Minibinder variants against holo-[acyl-carrier-protein] synthase

The target is holo-[acyl-carrier-protein] synthase from Exiguobacterium sp.

Target sequence: MIVGIGVDIVELDRMARSMKQPRFLKRLLTDAEYELSQQYPLPRQIEFVSGRFAAKEAYAKAIGTGIAHGLSWRHIEILPDETGRPVMTAPFVGKIHVSISHSQTYAIAQVILEEEGHHVSS

Starting binder sequence: MERRFSPAEAREIFEEAGLSGIDLEFALEFAFNPDPEFPTTFNEKLARAFITDDSEGVDPDVVRFILGNALQTPERRAAFKRLLRERLAQ

Predicted structure:
Amino acid sequence: MIVGIGVDIVELDRMARSMKQPRFLKRLLTDAEYELSQQYPLPRQIEFVSGRFAAKEAYAKAIGTGIAHGLSWRHIEILPDETGRPVMTAPFVGKIHVSISHSQTYAIAQVILEEEGHHVSS
Amino acid sequence: MERRFSPAEAREIFEEAGLSGIDLEFALEFAFNPDPEFPTTFNEKLARAFITDDSEGVDPDVVRFILGNALQTPERRAAFKRLLRERLAQ
Repeated sequence: MIVGIGVDIVELDRMARSMKQPRFLKRLLTDAEYELSQQYPLPRQIEFVSGRFAAKEAYAKAIGTGIAHGLSWRHIEILPDETGRPVMTAPFVGKIHVSISHSQTYAIAQVILEEEGHHVSS
Repeated sequence: MERRFSPAEAREIFEEAGLSGIDLEFALEFAFNPDPEFPTTFNEKLARAFITDDSEGVDPDVVRFILGNALQTPERRAAFKRLLRERLAQ
């Protein structure tokens, strides 16, 4: 059963300006995400970080409580699986689906939260 | 004695100062961070740091980011400081 849907869009130029601030990336990204971001040249870093931020905001919208209820951006982690697809780990009991896309100007992400409680034979 | 702003109050103040969209969400995340590595509560000490531009006893990155990066313009910064002064006087 789908219990939440969220979408967010981020301007790459706005993210680029924020990334100039000291320790901004450390506040936004988990350690694993940060390490991954540092492997890219700056234009790819901006796309990567913007996508991760959009995904984390989409999650916050999907969960319905927002960031301020004991949730921070660092409690949400998006890392690629073996095939390179993004996989989100966050404080939700169930399945989390995430998709991220970029243009030259924007990053967009969608999050779908799915509970398994509809299968009640147990 | 210590005044604390709720996220709802802070959102109102930031919005009245002219923030919306991603700038508003960035400001709120910096002002309210439960992560033990970057703990931030929008209390009276932080509000006074915004007003005086003096980060003694608070994280200077929070003050610098919100006043510079999120608010961006002198007009928004002035409105934000005025609104904080008003709310602290209540």

Nothing here has been measured: every structure and every effect on binding is a computed prediction.

1. Is A8D/E25Q/Q72L likely to make the starting binder stickier toward the target? Yes, likely stickier, and this variant becomes the current lead, on which further mutations are made. In binder helix 2, E25 sits near the like-charged target E57, whereas neutral Q25 rests against it and forms a hydrogen bond. Binder position 8 has no lasting contact in either form, and L72 only grazes target R17, against which Q72 packs. Relief of charge repulsion is a plausible reason, but the mutations come together, so none can take the credit.

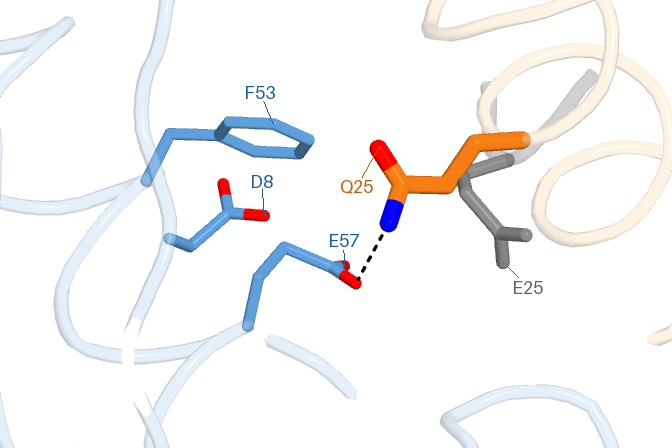
E25Q is shown with target D8, F53 and E57, with the old side chain gray, the new one orange and the target's residues blue. Each close-up shows one of several predicted models, with close polar atoms joined by dashes; the discussion ignores those that don't recur across predictions.

2. Is the F30I variant a stronger or weaker binder than the current lead? Weaker, by prediction. F30, in binder helix 2, lies against target F24, R27 and W73, and isoleucine keeps only W73. Binder F26 also loses target R14, although binder P7 picks up target A68. A short, branched side chain probably cannot span the surface that the ring covers.

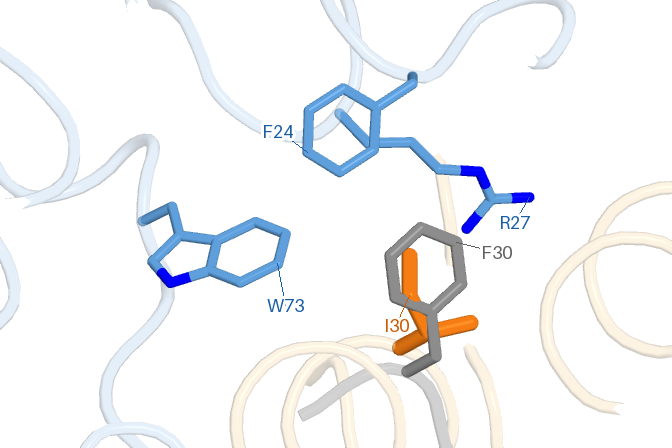
F30I is shown with target F24, R27 and W73.

3. Would you expect N33E to destabilise the binder–target complex? Yes, the complex is likely destabilised. The binder's loop residue N33 only brushes target R27 and S72. Glutamate gains a hydrogen bond to S72, but binder F30 loses target W73 and binder P34 loses target L71. The lost packing may outweigh both the new bond and an eased repulsion between binder E29 and target E57.

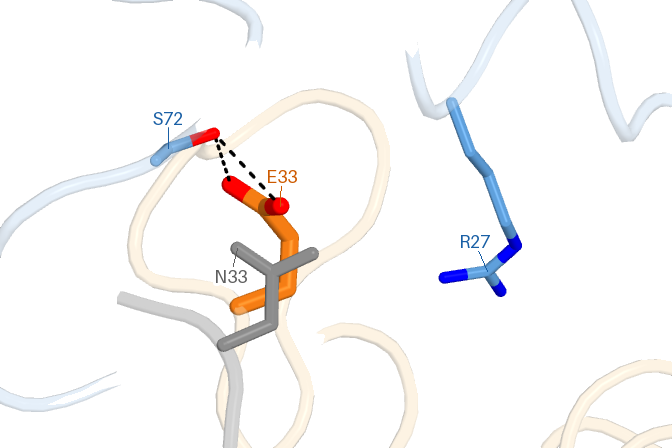
N33E appears beside target R27 and S72.

4. Is F65N likely to make the binder stickier? No, likely less sticky. From binder helix 4, F65 covers target S18, Q21 and F24, while asparagine reaches only Q21. Binder N69 also loses its hydrogen bond to the backbone of target R17. A small polar side chain seems a poor substitute for a ring beside target F24.

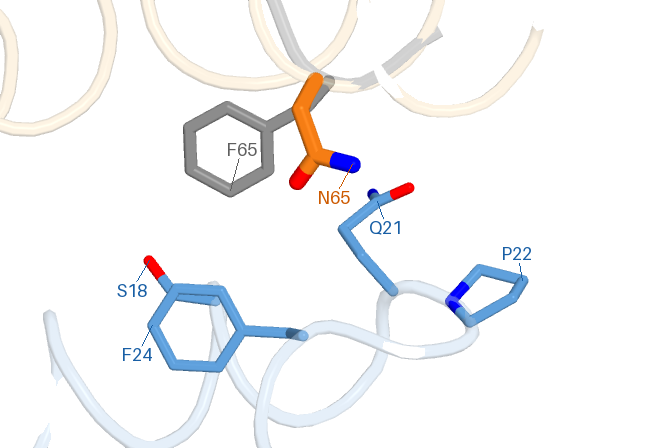
F65N is drawn with target S18, Q21, P22 and F24.

5. Does F30Q give a stronger or weaker binder than the current lead? It is predicted to be far weaker. Binder F30 sits against target F24, R27 and W73, but the glutamine variant cannot be placed reliably on the target, so its contacts are unknown. As with isoleucine, the result suggests that this largely aromatic patch prefers an aromatic partner.

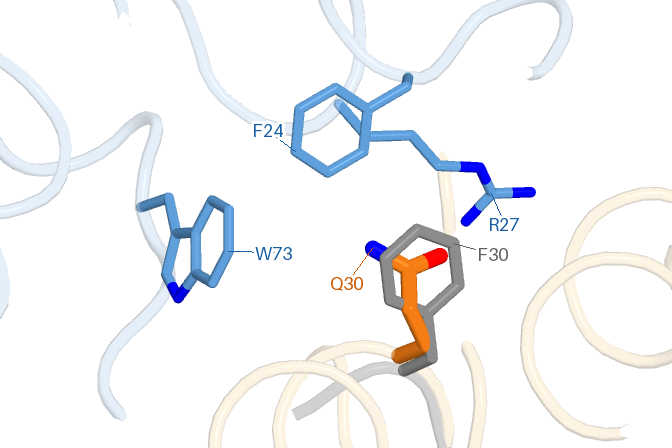
F30Q is shown with target F24, R27 and W73.

6. Would you expect F65L to destabilise the complex? Yes, it is likely destabilised. Leucine keeps the contacts with target Q21 and F24 but gives up S18. Binder N69 loses its hydrogen bonds to target R14 and the R17 backbone, and binder D23 loses its salt bridge to R17. Taken with F65N, this suggests that hydrophobicity alone is not enough and that the ring's size and shape help seat its neighbours.

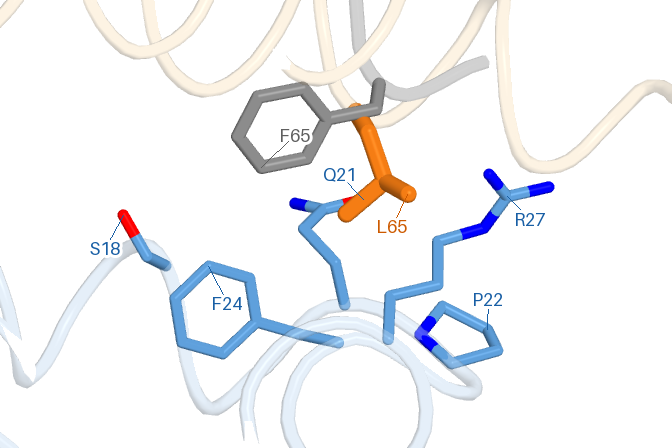
F65L appears with target S18, Q21, P22, F24 and R27.

7. Is N33D likely to make the binder cling more tightly? No, it is likely far less sticky. Binder N33 makes only glancing contact with target R27 and S72, yet the aspartate variant has no dependable bound arrangement. Both acidic replacements fare worse than asparagine, so a negative charge may be unwelcome in this part of the loop. The contacts do not explain the size of the loss.

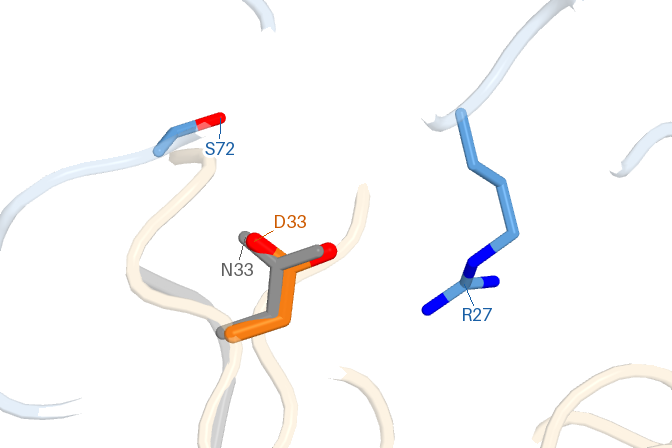
N33D is laid onto the earlier design's pose, beside target R27 and S72.

8. Is the E37R variant a stronger or weaker binder than the current lead? Weaker, as modelled. The binder's loop residue E37 forms a salt bridge with target R74. Arginine finds a new one with target D31, but it also lies against R74, bringing positive charges together. Binder F30 and P34 lose target W73 and L71, respectively. The new pairing apparently does not repay the repulsion and the lost packing.

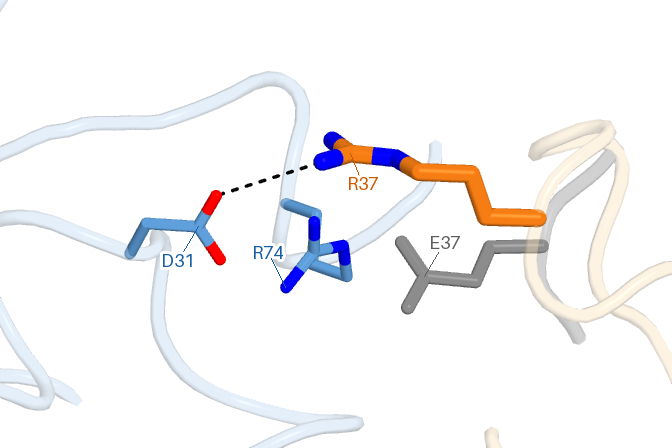
E37R is drawn with target D31 and R74.

9. Would you expect D23Q to destabilise the complex? Yes, it is likely destabilised by a wide margin. D23, in binder helix 2, forms salt bridges with target R14 and R17. The variant's placement is too uncertain to read new contacts from, but a neutral amide cannot balance these arginines as a carboxylate does, which probably accounts for the loss.

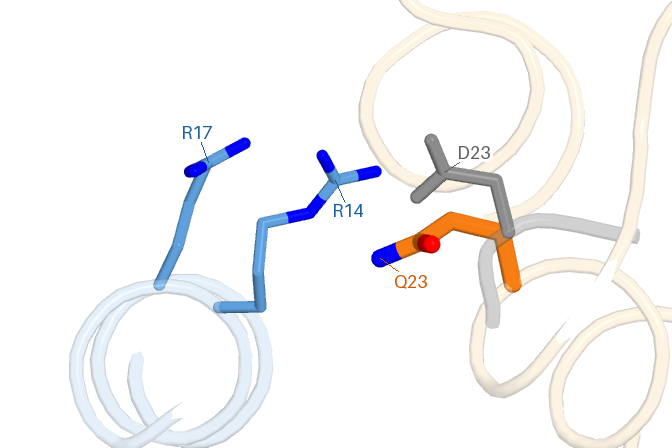
D23Q is shown with target R14 and R17.

10. Is D35S/F38D/D61Q likely to make the binder stickier? No, likely much less sticky. In the current lead's loop, D35 hydrogen-bonds to target S72 and pairs with target R74, while F38 lies along target K26, R27 and R74. D61, in binder helix 4, forms a salt bridge with target R23. No trustworthy complex emerges for the variant. Lost charge pairing and lost ring packing could both matter, and their shares cannot be separated.

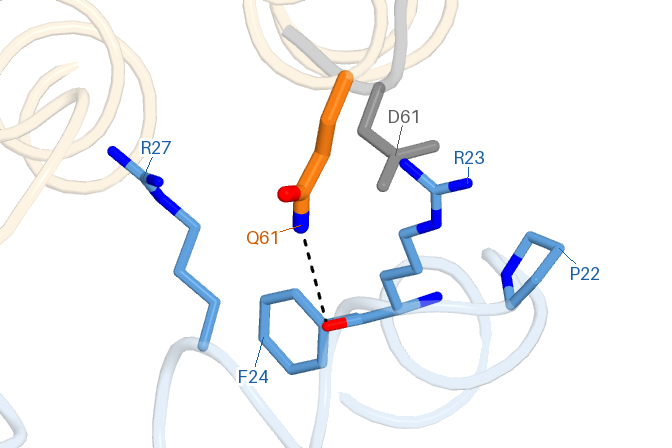
D61Q appears with target P22, R23, F24 and R27.

11. Is E37Y/F38Q/D61V a stronger or weaker binder than the current lead? Far weaker, by prediction. These mutations remove the binder acids that pair with target R74 and R23, along with the ring that rests on target K26, R27 and R74. Where the variant would sit is unclear. This basic stretch of the target seems to favor the original mix of acids and a ring, though no single mutation can be blamed.

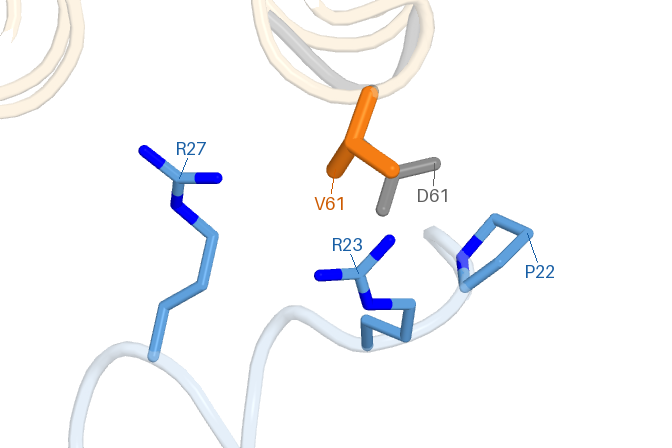
D61V is laid onto the earlier design's pose, near target P22, R23 and R27.

12. Would you expect F38D/D61E/N69R to destabilise the complex? Yes, it is likely much less stable. The binder again gives up the F38 ring, while D61E keeps the charge that pairs with target R23. N69, in binder helix 4, touches target Q21 and hydrogen-bonds to target R14, S18 and the R17 backbone. Arginine would bring bulk and positive charge to that already basic spot, but with no reliable structure for the variant, this is only one possible cause.

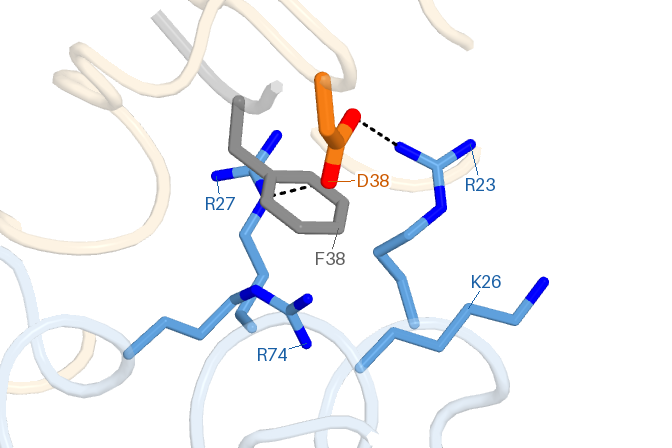
F38D is drawn with target R23, K26, R27 and R74.

13. Is F30Y likely to make the binder stickier? Yes, likely stickier, and the variant becomes the current lead. Tyrosine preserves the ring's packing against target F24 and R27, though contact with target W73 lapses. This fits the aromatic preference suggested by F30I and F30Q. No hydrogen bond to the target appears for the added hydroxyl, so the contacts leave the gain unexplained.

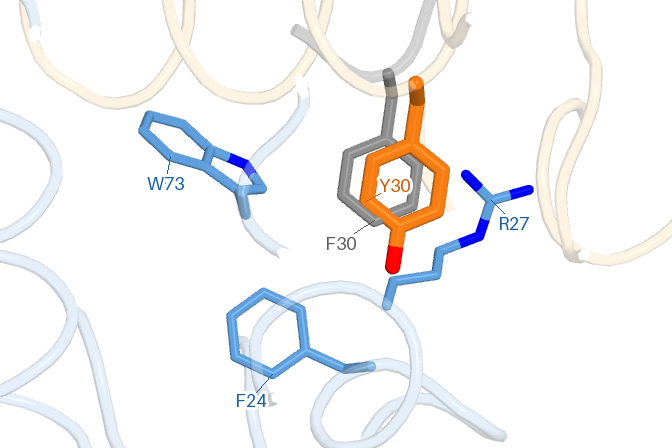
F30Y is shown with target F24, R27 and W73.

14. Is E37N/F38L/A70S a stronger or weaker binder than the current lead? It is expected to be far weaker. Before the change, binder E37 pairs with target R74 despite lying near the acidic target D31, and binder F38 lies across target R23, K26, R27 and R74. A70, in binder helix 4, just skims target R14. The variant finds no convincing fit. The loop mutations remove more contact and are the likelier causes, but A70S is not ruled out.

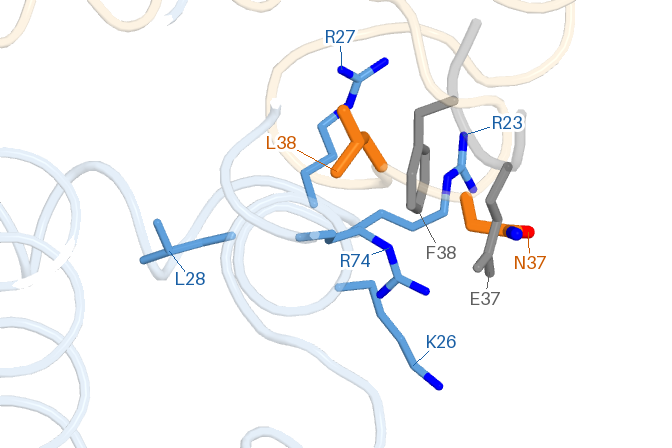
F38L and E37N are laid onto the earlier design's pose, with target R23, K26, R27, L28 and R74.

15. Would you expect D23Q to destabilise the complex now that the binder carries Y30? Yes, a large loss of stability is again predicted. The salt bridges to target R14 and R17 give way to faint contact with R14, R17 and S18. Binder F26, F38 and F65 lose target R14, R74 and S18, respectively, while binder I22 gains target V10. The same result in both backgrounds suggests that the aspartate helps anchor the wider interface.

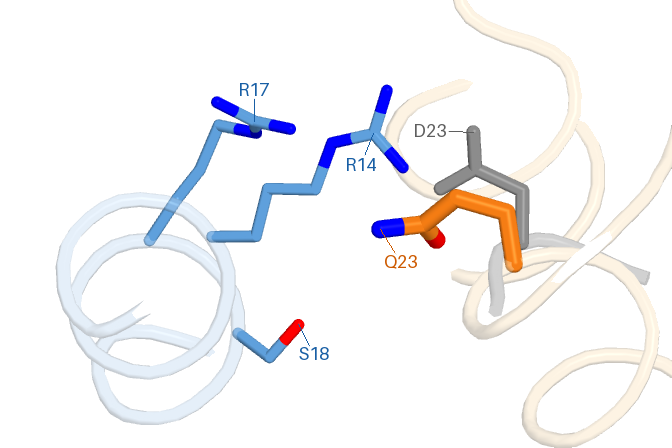
D23Q appears with target R14, R17 and S18.

16. Is F26L likely to make the binder stickier? Yes, likely stickier, and this variant takes over as the current lead. F26, in binder helix 2, contacts target R14, M15, S18, F24 and F53. Leucine keeps F24 and F53, lets the others go and reaches target W73. An aliphatic side chain may fit among these aromatic residues more comfortably than another rigid ring does.

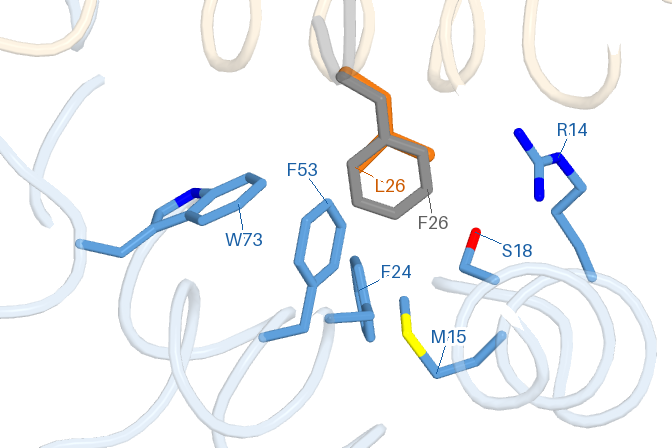
F26L is drawn with target R14, M15, S18, F24, F53 and W73.

17. Is I22M/L26M/E29R a stronger or weaker binder than the current lead? Stronger, by prediction, and all three helix 2 mutations are kept. Binder M22 adds target V10 and M15 to the existing contacts with R14 and F53, and binder M26 adds target S18 to F24, F53 and W73. Where binder E29 sits near the like-charged target E57, R29 forms a salt bridge with it. The arginine also keeps the packing against target I67 and W73, and trades a hydrogen bond to W73 for one to the backbone of target L71. Elsewhere, binder Q25 gains target F53 and a hydrogen bond to target D8, and binder P7 meets target I67, while binder F32 loses target A68 and binder N69 loses its bond to target R17. Flexible hydrophobic packing and better charge matching may both help, but no variant isolates either.

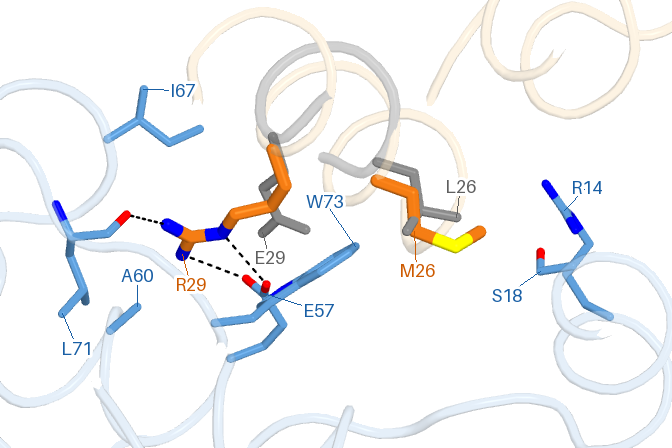
L26M and E29R are shown with target R14, S18, E57, A60, I67, L71 and W73.

The best design overall carries A8D/I22M/E25Q/F26M/E29R/F30Y/Q72L. It is predicted to bind far better than the starting binder, and its interface is modelled with confidence.

Final binder sequence: MERRFSPDEAREIFEEAGLSGMDLQMALRYAFNPDPEFPTTFNEKLARAFITDDSEGVDPDVVRFILGNALLTPERRAAFKRLLRERLAQ

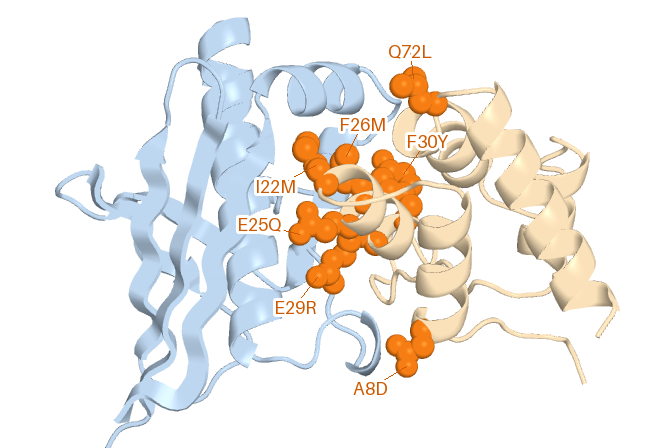
The whole final complex is shown with the target pale blue, the binder pale orange and the side chains that differ from the start as orange spheres.

What does this target want from a binder? The predictions favor a hydrophobic face on helix 2, set against target F24, F53 and W73. Binder position 30 does best with an aromatic ring, tyrosine ahead of phenylalanine. Position 26 prefers leucine to phenylalanine, and methionines at 22 and 26 do well in combination with R29. On helix 4, phenylalanine at 65 outperforms both leucine and asparagine.

Around that core, the predictions favor matched charges. The clearest cases are binder D23 facing target R14 and binder E37 facing target R74. Near target E57, the better designs carry glutamine at 25 and arginine at 29 in place of glutamates. Binder D35, F38, D61 and N69 look worth keeping, though they are only changed in groups. The changes to avoid are an acid at binder position 33, a positive charge at 37, a neutral amide at 23, and loss of the ring at 30 or 65.